The site on this DUF1080 domain-containing protein poses a mixed chemical problem. It combines nonpolar side chains on β-strands with loops bearing both acids and lysines, so a binder must cover a greasy surface without leaving nearby charges poorly partnered. The binder was a 126-residue nanobody (VHH). All structures and binding effects described here were computed, and none was measured.

Target sequence: MEQQRVFGDFHTILSEGKVWKIGGFPLPDGSFWEYREPDAVVIVRNGILYVRAPLSRQHNQIQILDNAKHMYYSVEEVEVPESGEVTFELQIRARTQGTVPGDLYDGYVSLNLLDFSTGAALDFFASNDKYASVYAVLPFPGVQVPESDKTRFFCIFKEEDTHFKPQEFNTYTITYNRSEDEAVFYVNGQEVRRENNIPIKFNKFTIALGIMTEKDLTPQGSVSVHGQTVIAEYSPVTVTIKE

Starting nanobody: QVQLVESGGGLVQAGGSLRLSCAVSGRTVNRLSVGWFRQAPGKEREFVAGILRGSSITYVADSAKGRFTISRDNAKNSVYLQMDSLKPEDTALYYCAAIQGYFFNSGVLEEYFEYWGQGTQVTVSS

The predicted pose of the binder on its target:
């Protein structure tokens, strides 16, 4: 049996927030830090989300790393079936201006599949000239550590440029099979990474789309922003569940 | 292609010191999180110390805390494990390993590491 959902309706970002909402993080004082660049240009046309973000804003006190972010989360989560697979697919065009050549983490466009209850994540990052697949378990506030020794936190990047068309739309696909503990990453229909024996099961996914940097913290403060601009274009996300 | 080559092992008396080196090629060492693992005869390989990519954040296993220090030299594209106050229990084959990501505790599992060196022997005599 196969079911399909489409997470589009990007215009809801601009008005009602029914499908997509601004991402962010609760601060200790009870306020909410929005992942929003103040000078970002956000346009929705022909079902495509366009975001051009000159990077100027970040807050490393609420993050593990020095990150600038402009991010949207799906309002609804995708439930993961006990058996079978869930597949996420979209087209992304990533361009950057003023970034350090060869440094993906100086500014990138992302697809993020997040389980906030466990900290588990499957992501794609893309820039002018390369992409990375990401598999992680992150120490989000409130995450309960499972009893297994394999619940320790980590983040593993695999940078590549294979099968990639720089600065054009590329198709990114992530498939997860819960009963087989397996995640597979594809670029333009070609397998680029396979994770077997995943120690932390995904129960549900929040879809997150946006622009990020990922730099190390320094005692002198943030090094993430230095006048660079990231430009993202997203098709709707197609989610297919086969049971 | 990332390659890791360990050196600096040898024979040392208990209480002595050694410095292990891990030379990295194929990638700037600052883009890798690097860990040292060790395997004593008849035992499973265990994490010793690690340093996160792009930072000075380190983790050291309880058995080595206060005695071992990990560091990175970007100019030489290398990572070092300074081992002081060595004990016979530190006798092992020491491996340098790396990932293009992060780990966030001293209990990191070896299966997360993508790149491995051949190992360098450390023998501590009583």
């Amino acid at each position: 049996m196969e079911q399909q959902r489409v997470f589009g309706d990007f215009h809801t970002i601009l008005s009602e927030g029914k499908v997509w909402k601004i991402g962010g993080f609760p601060l200790p004082d009870g306020s909410f830090w929005e992942y929003r660049e103040p000078d970002a240009v956000v346009i929705v046309r022909n079902g495509i989300l366009y975001v051009r973000a000159p990077l100027s804003r970040q807050h490393n006190q609420i993050q593990i790393l020095d990150n600038a972010k402009h991010m949207y989360y799906s309002v609804e989560e995708v439930e993961v079936p006990e058996s079978g697979e869930v597949t996420f697919e979209l087209q992304i065009r990533a361009r950057t201006q003023g970034t350090v050549p060869g440094d993906l983490y100086d500014g990138y466009v992302s697809l993020n599949l997040l389980d906030f209850s466990t900290g588990a994540a499957l992501d794609f990052f893309a820039s002018n000239d390369k992409y990375a697949s990401v598999y992680a378990v992150l120490p989000f506030p409130g995450v309960q550590v499972p009893e297994s020794d394999k619940t320790r936190f980590f983040c593993i990047f695999k940078e590549e440029d294979t099968h990639f068309k720089p600065q054009e739309f590329n198709t990114y696909t992530i498939t997860y099979n819960r009963s087989e503990d397996e995640a597979v990453f594809y670029v333009n229909g070609q397998e680029v990474r396979r994770e077997n024996n995943i120690p932390i099961k995904f129960n549900k996914f929040t879809i997150a789309l946006g622009i990020m940097t990922e730099k190390d913290l320094t005692p002198q403060g943030s090094v993430s922003v230095h006048g660079q601009t990231v430009i993202a274009e997203y098709s709707p996300v197609t989610v297919t569940i086969k049971e | 292609q990332v390659q890791l080559v360990e050196s600096g092992g040898g024979l040392v008396q208990a209480g002595g010191s050694l410095r292990l080196s891990c030379a990295v090629s194929g990638r700037t060492v600052n883009r890798l999180s690097v860990g040292w693992f060790r395997q004593a005869p008849g035992k499973e390989r265990e994490f010793v110390a690690g340093i996160l990519r792009g930072s000075s954040i380190t983790y050291v296993a309880d058995s080595a805390k206060g005695r071992f220090t990990i560091s990175r030299d970007n100019a030489k594209n290398s990572v070092y494990l300074q081992m002081d106050s060595l004990k016979p229990e530190d006798t092992a084959l020491y491996y340098c390993a790396a990932i293009q990501g992060y780990f966030f505790n001293s209990g990191v599992l070896e299966e997360y590491f993508e790149y491995w060196g051949q190992g360098t022997q450390v023998t501590v005599s009583s």

Numbering is sequential along each chain, not by an antibody scheme. Residues belong to the nanobody unless marked as the target's. Each round was built on and compared with the incumbent, the best design up to then.

## Round 1: S55Y

S55Y, in CDR2, gave a predicted loss, and the starting design remained the incumbent. Serine had rested against target D216, with a hydrogen bond involving the backbone. With tyrosine the complex could not be modelled reliably, perhaps because the ring was too bulky for that spot.

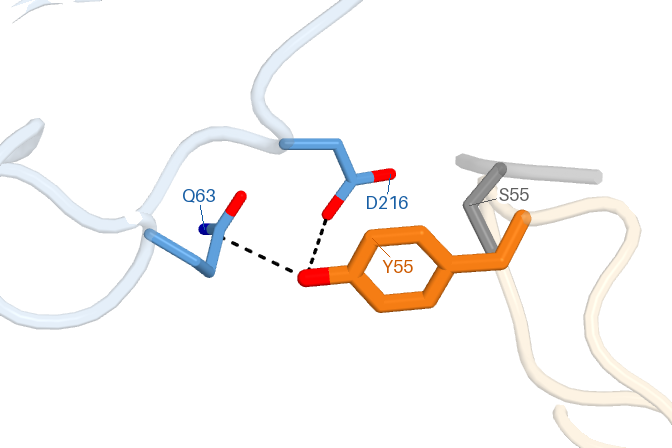
S55Y near target Q63 and D216, with the old side chain in gray, the new one in orange and target residues in blue. Only one of the repeated predictions is pictured each time, with dashes for its possible hydrogen bonds; the text follows the consensus of the predictions, so the two can differ.

## Round 2: Y102D

Y102D, in CDR3, was computed to be unfavorable and was dropped. Tyrosine had packed against target L65, C155 and F157 and shared a backbone hydrogen bond with target C155. Aspartate left the binding geometry uncertain. A small charged group was probably a poor match for those nonpolar neighbors.

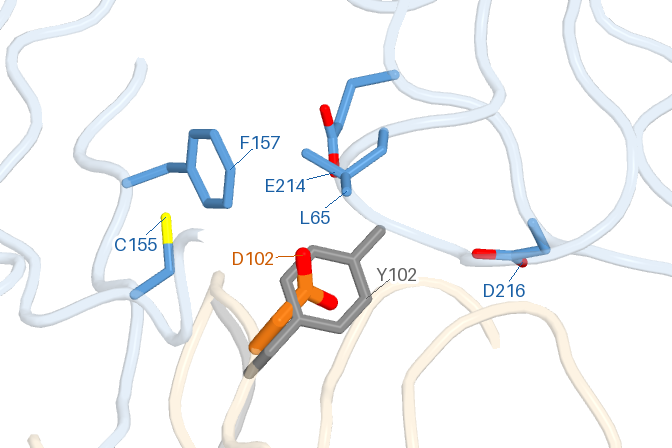
Y102D with target L65, C155, F157, E214 and D216.

## Round 3: V108P

The CDR3 change V108P produced a predicted gain and entered the incumbent. Neither residue touched the target consistently, so contacts did not explain the result. Proline restricts the backbone and may have steadied the loop.

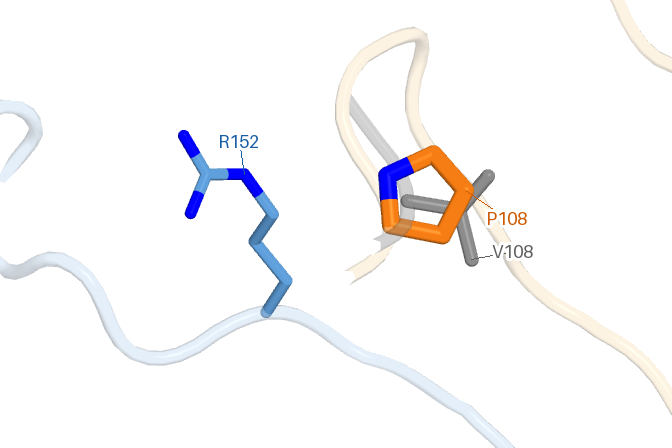
V108P with target R152.

## Round 4: R53Y and P108Y

Together, R53Y in CDR2 and P108Y in CDR3 were computed to be unfavorable and were not kept. R53 had only brushed target Y105, F157 and D216, whereas Y53 packed on target F157. Y108 grazed target T151. Q100 and F103 gained packing, and Y102 switched its hydrogen bond from target D216 to E214, but Y112 lost its packing on target I156. Removing either a positive charge near acids or the proline could have been responsible.

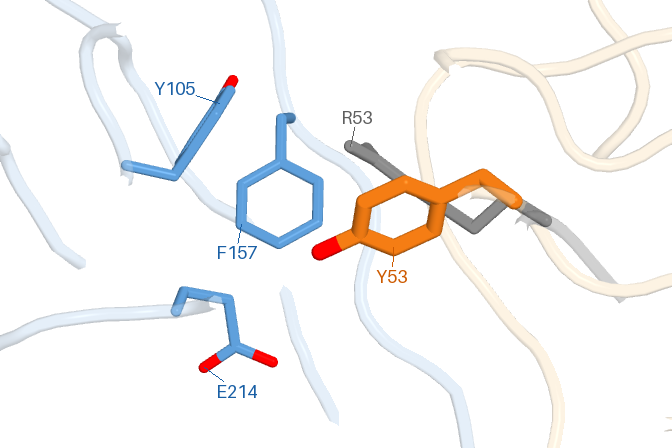
R53Y with target Y105, F157 and E214.

## Round 5: G54R and G107N

A large predicted gain followed G54R in CDR2 and G107N in CDR3, and both were carried forward. G54 had scarcely reached target D216. Arginine formed a salt bridge with target D103, packed on target E214 and D216, and made a backbone hydrogen bond with target L217. Position 107, previously without a stable contact, now packed on target T151.

Q100 also gained hydrogen bonds to target Y105 and E159, and Y102 traded its bond to target D216 for one to E214. A long cationic side chain plausibly suited this acidic patch, although the round did not separate the two changes.

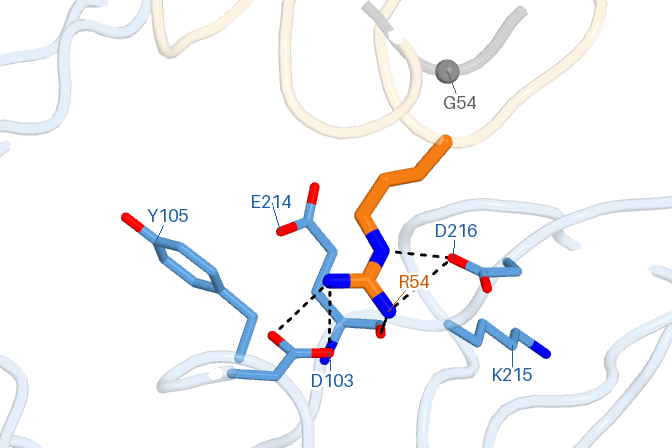
G54R with target D103, Y105, E214, K215 and D216.

## Round 6: Y102W and N105K

The CDR3 pair Y102W and N105K was computed to be strongly unfavorable and was discarded. Tryptophan kept the backbone bond and the packing on target C155 and F157, and reached target I64, but lost the hydrogen bond to target E214. N105 had bonded to the backbone of target K150, while lysine merely lay against that like-charged residue. F104 also lost contact with target L138. Either missing hydrogen bond may have mattered.

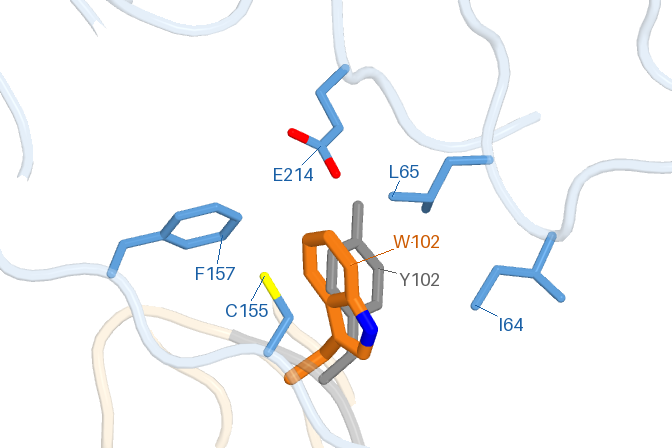
Y102W with target I64, L65, C155, F157 and E214.

## Round 7: R54S

R54S, in CDR2, brought a predicted loss, so arginine stayed. Serine only skimmed target K215, D216 and L217, giving up the salt bridge to target D103 and the backbone bond to target L217. Q100 lost its bonds to target Y105 and E159, though Y102 gained packing on target L65. This single change showed that the arginine itself contributed, probably through charge and reach.

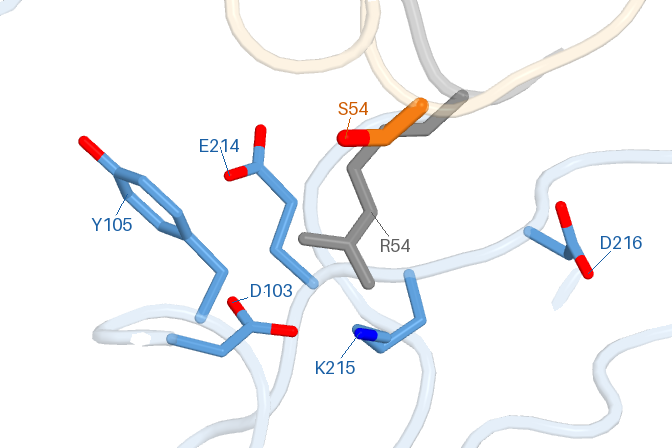
R54S with target D103, Y105, E214, K215 and D216.

## Round 8: I99F

I99F, in CDR3, was computed to be favorable and joined the incumbent. Both side chains packed on target I156, and Q100 lost its hydrogen bonds to target Y105 and E159, so the contacts offered no clear explanation. The broader ring may have covered the nonpolar strand residue better.

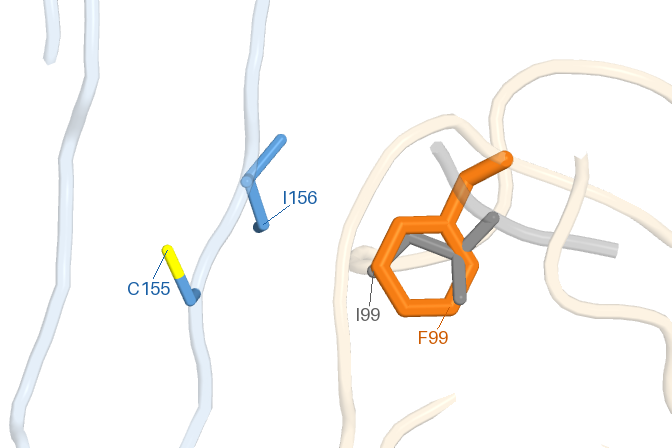
I99F with target C155 and I156.

## Round 9: Y102F and F103R

Combining Y102F and F103R in CDR3 caused a large predicted loss, and neither was retained. Y102 had packed on target I64, C155, F157 and E214 and hydrogen-bonded to the last, while F103 had lightly touched target F153. The variant yielded no dependable model of the complex. Deleting the hydroxyl and placing a charge beside an aromatic surface were both plausible causes.

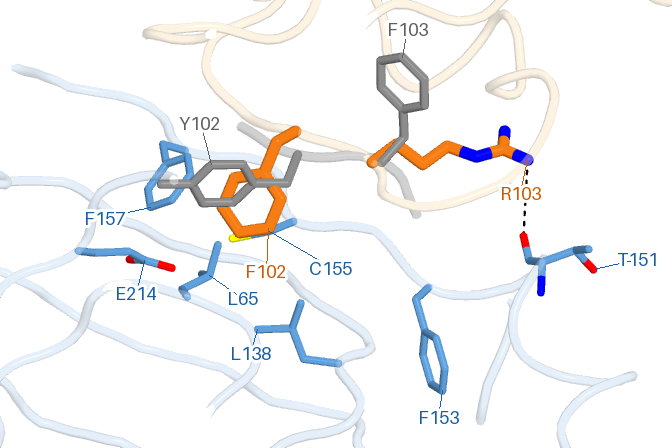
Y102F and F103R with target L65, L138, T151, F153, C155, F157 and E214.

## Round 10: R54T and L109Y

R54T in CDR2 with L109Y in CDR3 was computed to be highly unfavorable and was set aside. In the incumbent, R54 formed salt bridges with target D103, E214 and D216, but threonine only grazed target D216. Y109 packed on target T151, where leucine had made no lasting contact. Y102 lost packing on target E214, and F104 on target I64. The result was consistent with a need for arginine, though Y109 may have shared the cost.

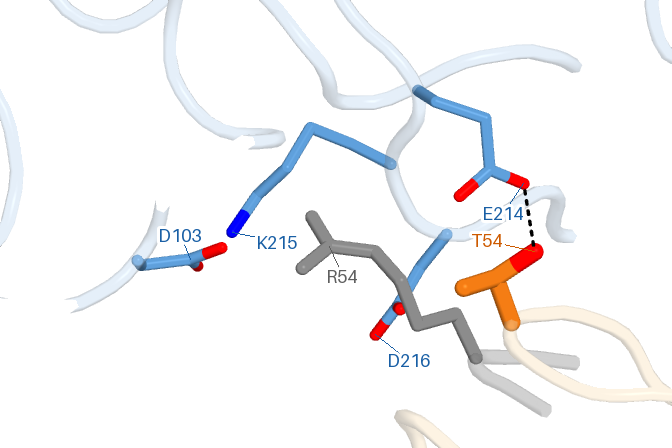
R54T with target D103, E214, K215 and D216.

## Round 11: F104S

On its own, F104S in CDR3 gave a large predicted loss, leaving the incumbent unchanged. Phenylalanine had nestled among target I64, L138, P139, F153 and F154. Serine reached only target F153, packing on it and bonding to its backbone, and Y102 lost packing on target E214. The new hydrogen bond apparently could not replace the buried nonpolar surface.

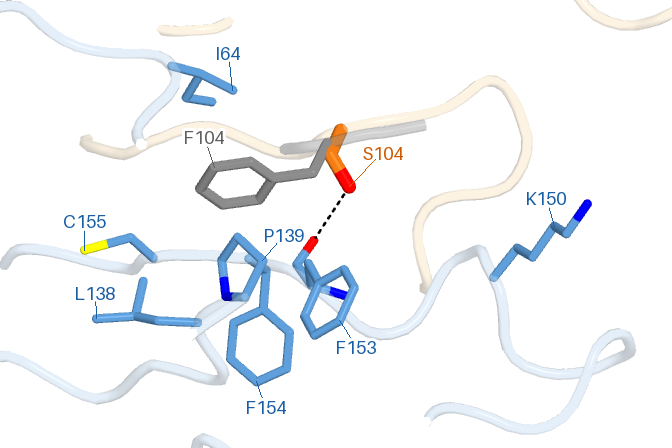
F104S with target I64, L138, P139, K150, F153, F154 and C155.

## Round 12: R54G and F99I

R54G in CDR2 and F99I in CDR3, both returns to starting residues, were computed to be strongly unfavorable and were not adopted. Glycine replaced the salt bridges with a faint contact to target D216. Isoleucine brushed target C155 instead of packing on target I156. R53 and Y102 lost their polar links to target E214, and Y112 its bond to target T151, while Y102 gained packing on target L65. Rounds 7 and 8 suggested that both reversions contributed.

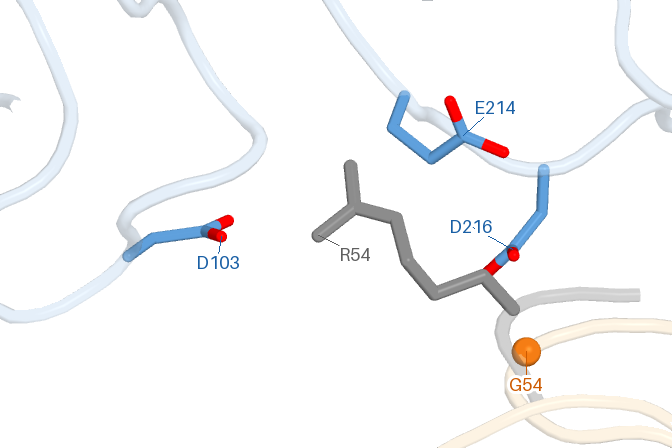
R54G with target D103, E214 and D216.

## Round 13: I57P and Y102P

The predicted loss from I57P in CDR2 and Y102P in CDR3 was large, and the incumbent stood. I57 had made slight contact with target L217, and Y102 had paired with the backbone of target C155. No credible arrangement of the complex emerged. Proline lacks both an aromatic ring and a backbone NH, so it probably suited position 102 poorly, but its effect at 57 was not separated.

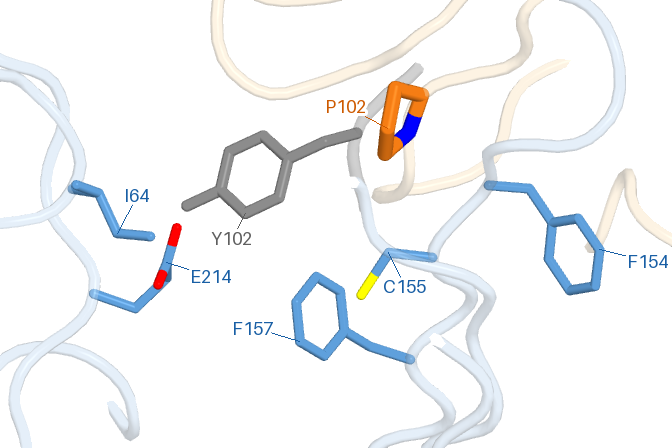
Y102P with target I64, F154, C155, F157 and E214.

## Round 14: I57G

I57G, in CDR2, was computed to be very unfavorable and was dropped. Directly, it removed only the marginal contact with target L217. However, R54 lost its packing and salt bridge with target E214 and its backbone bond to target L217. Isoleucine may therefore have supported the loop shape that positioned the arginine.

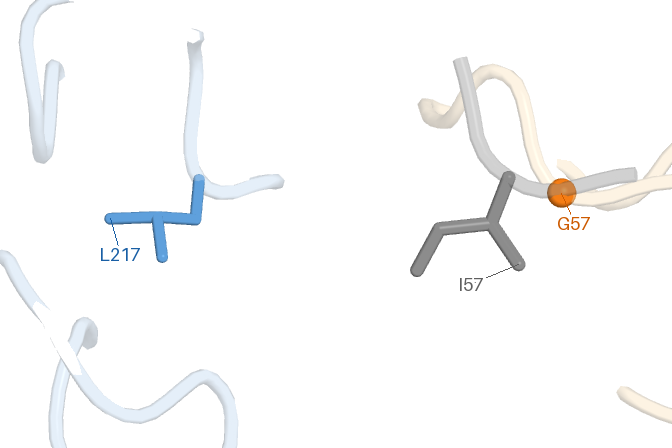
I57G with target L217.

## Round 15: Y112L

Y112L, in CDR3, resulted in a predicted loss, and tyrosine was retained. Leucine still packed on target F154 and I156 but lacked the hydrogen bond to the backbone of target T151. R54 lost its backbone bond to target L217, and F104 and N107 lost packing on target I64 and T151, respectively. Nonpolar packing alone seemed insufficient here.

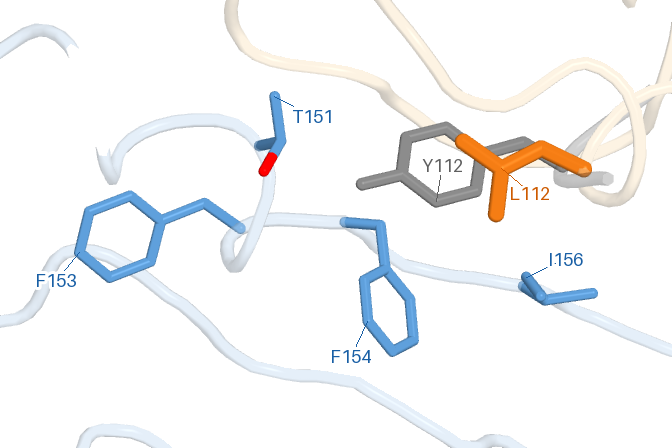
Y112L with target T151, F153, F154 and I156.

## Round 16: F104N and L109V

The CDR3 changes F104N and L109V were computed to be strongly unfavorable and were discarded. Of the nonpolar cluster around F104, asparagine contacted only target F153. V109 made a new but glancing contact with target T151, and Y112 lost its bond to that residue's backbone. Given round 11, the missing ring was the likelier cause.

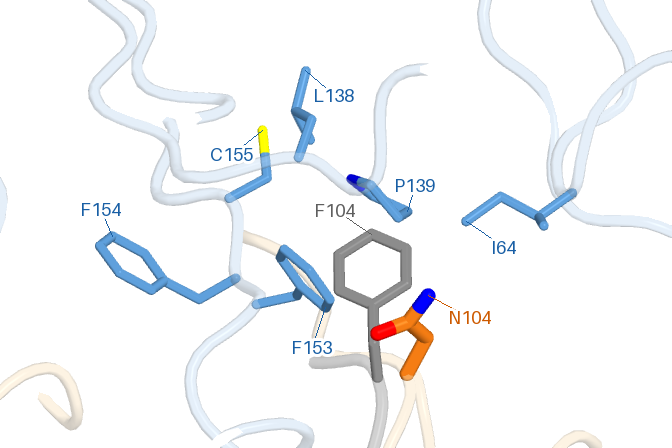
F104N with target I64, L138, P139, F153, F154 and C155.

## The resulting design

The best design was the incumbent from round 8, carrying G54R, I99F, G107N and V108P. It represented a large predicted gain over the start, and its interface was modelled with confidence.

Final nanobody: QVQLVESGGGLVQAGGSLRLSCAVSGRTVNRLSVGWFRQAPGKEREFVAGILRRSSITYVADSAKGRFTISRDNAKNSVYLQMDSLKPEDTALYYCAAFQGYFFNSNPLEEYFEYWGQGTQVTVSS

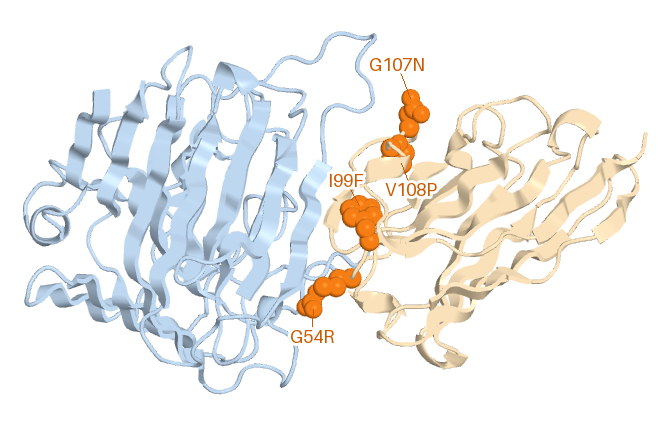
The whole final complex, with the target in pale blue, the nanobody in pale orange and side chains that differ from the start as orange spheres.

## What the target wants

The predictions favored aromatic CDR3 residues along the target strand from F153 to F157. Phenylalanine at 104 occupied the nonpolar cluster, and phenylalanine at 99 covered target I156. Tyrosines at 102 and 112 combined packing with hydrogen bonds to target E214 and T151, respectively. The backbones of Q100 and Y102 paired with target F157 and C155.

In CDR2, the predictions favored arginine at 54, facing target D103, E214 and D216, with R53 alongside. I57 and P108 were preferred despite little or no contact, possibly for loop shape. N105 and N107 met target K150 and T151, but neither was tested alone.

The models argued against small polar residues at 104, short uncharged residues at 54, tyrosine at 55, glycine at 57 and leucine at 112. Every design that replaced Y102 also incurred a predicted loss, although only aspartate was tested in isolation.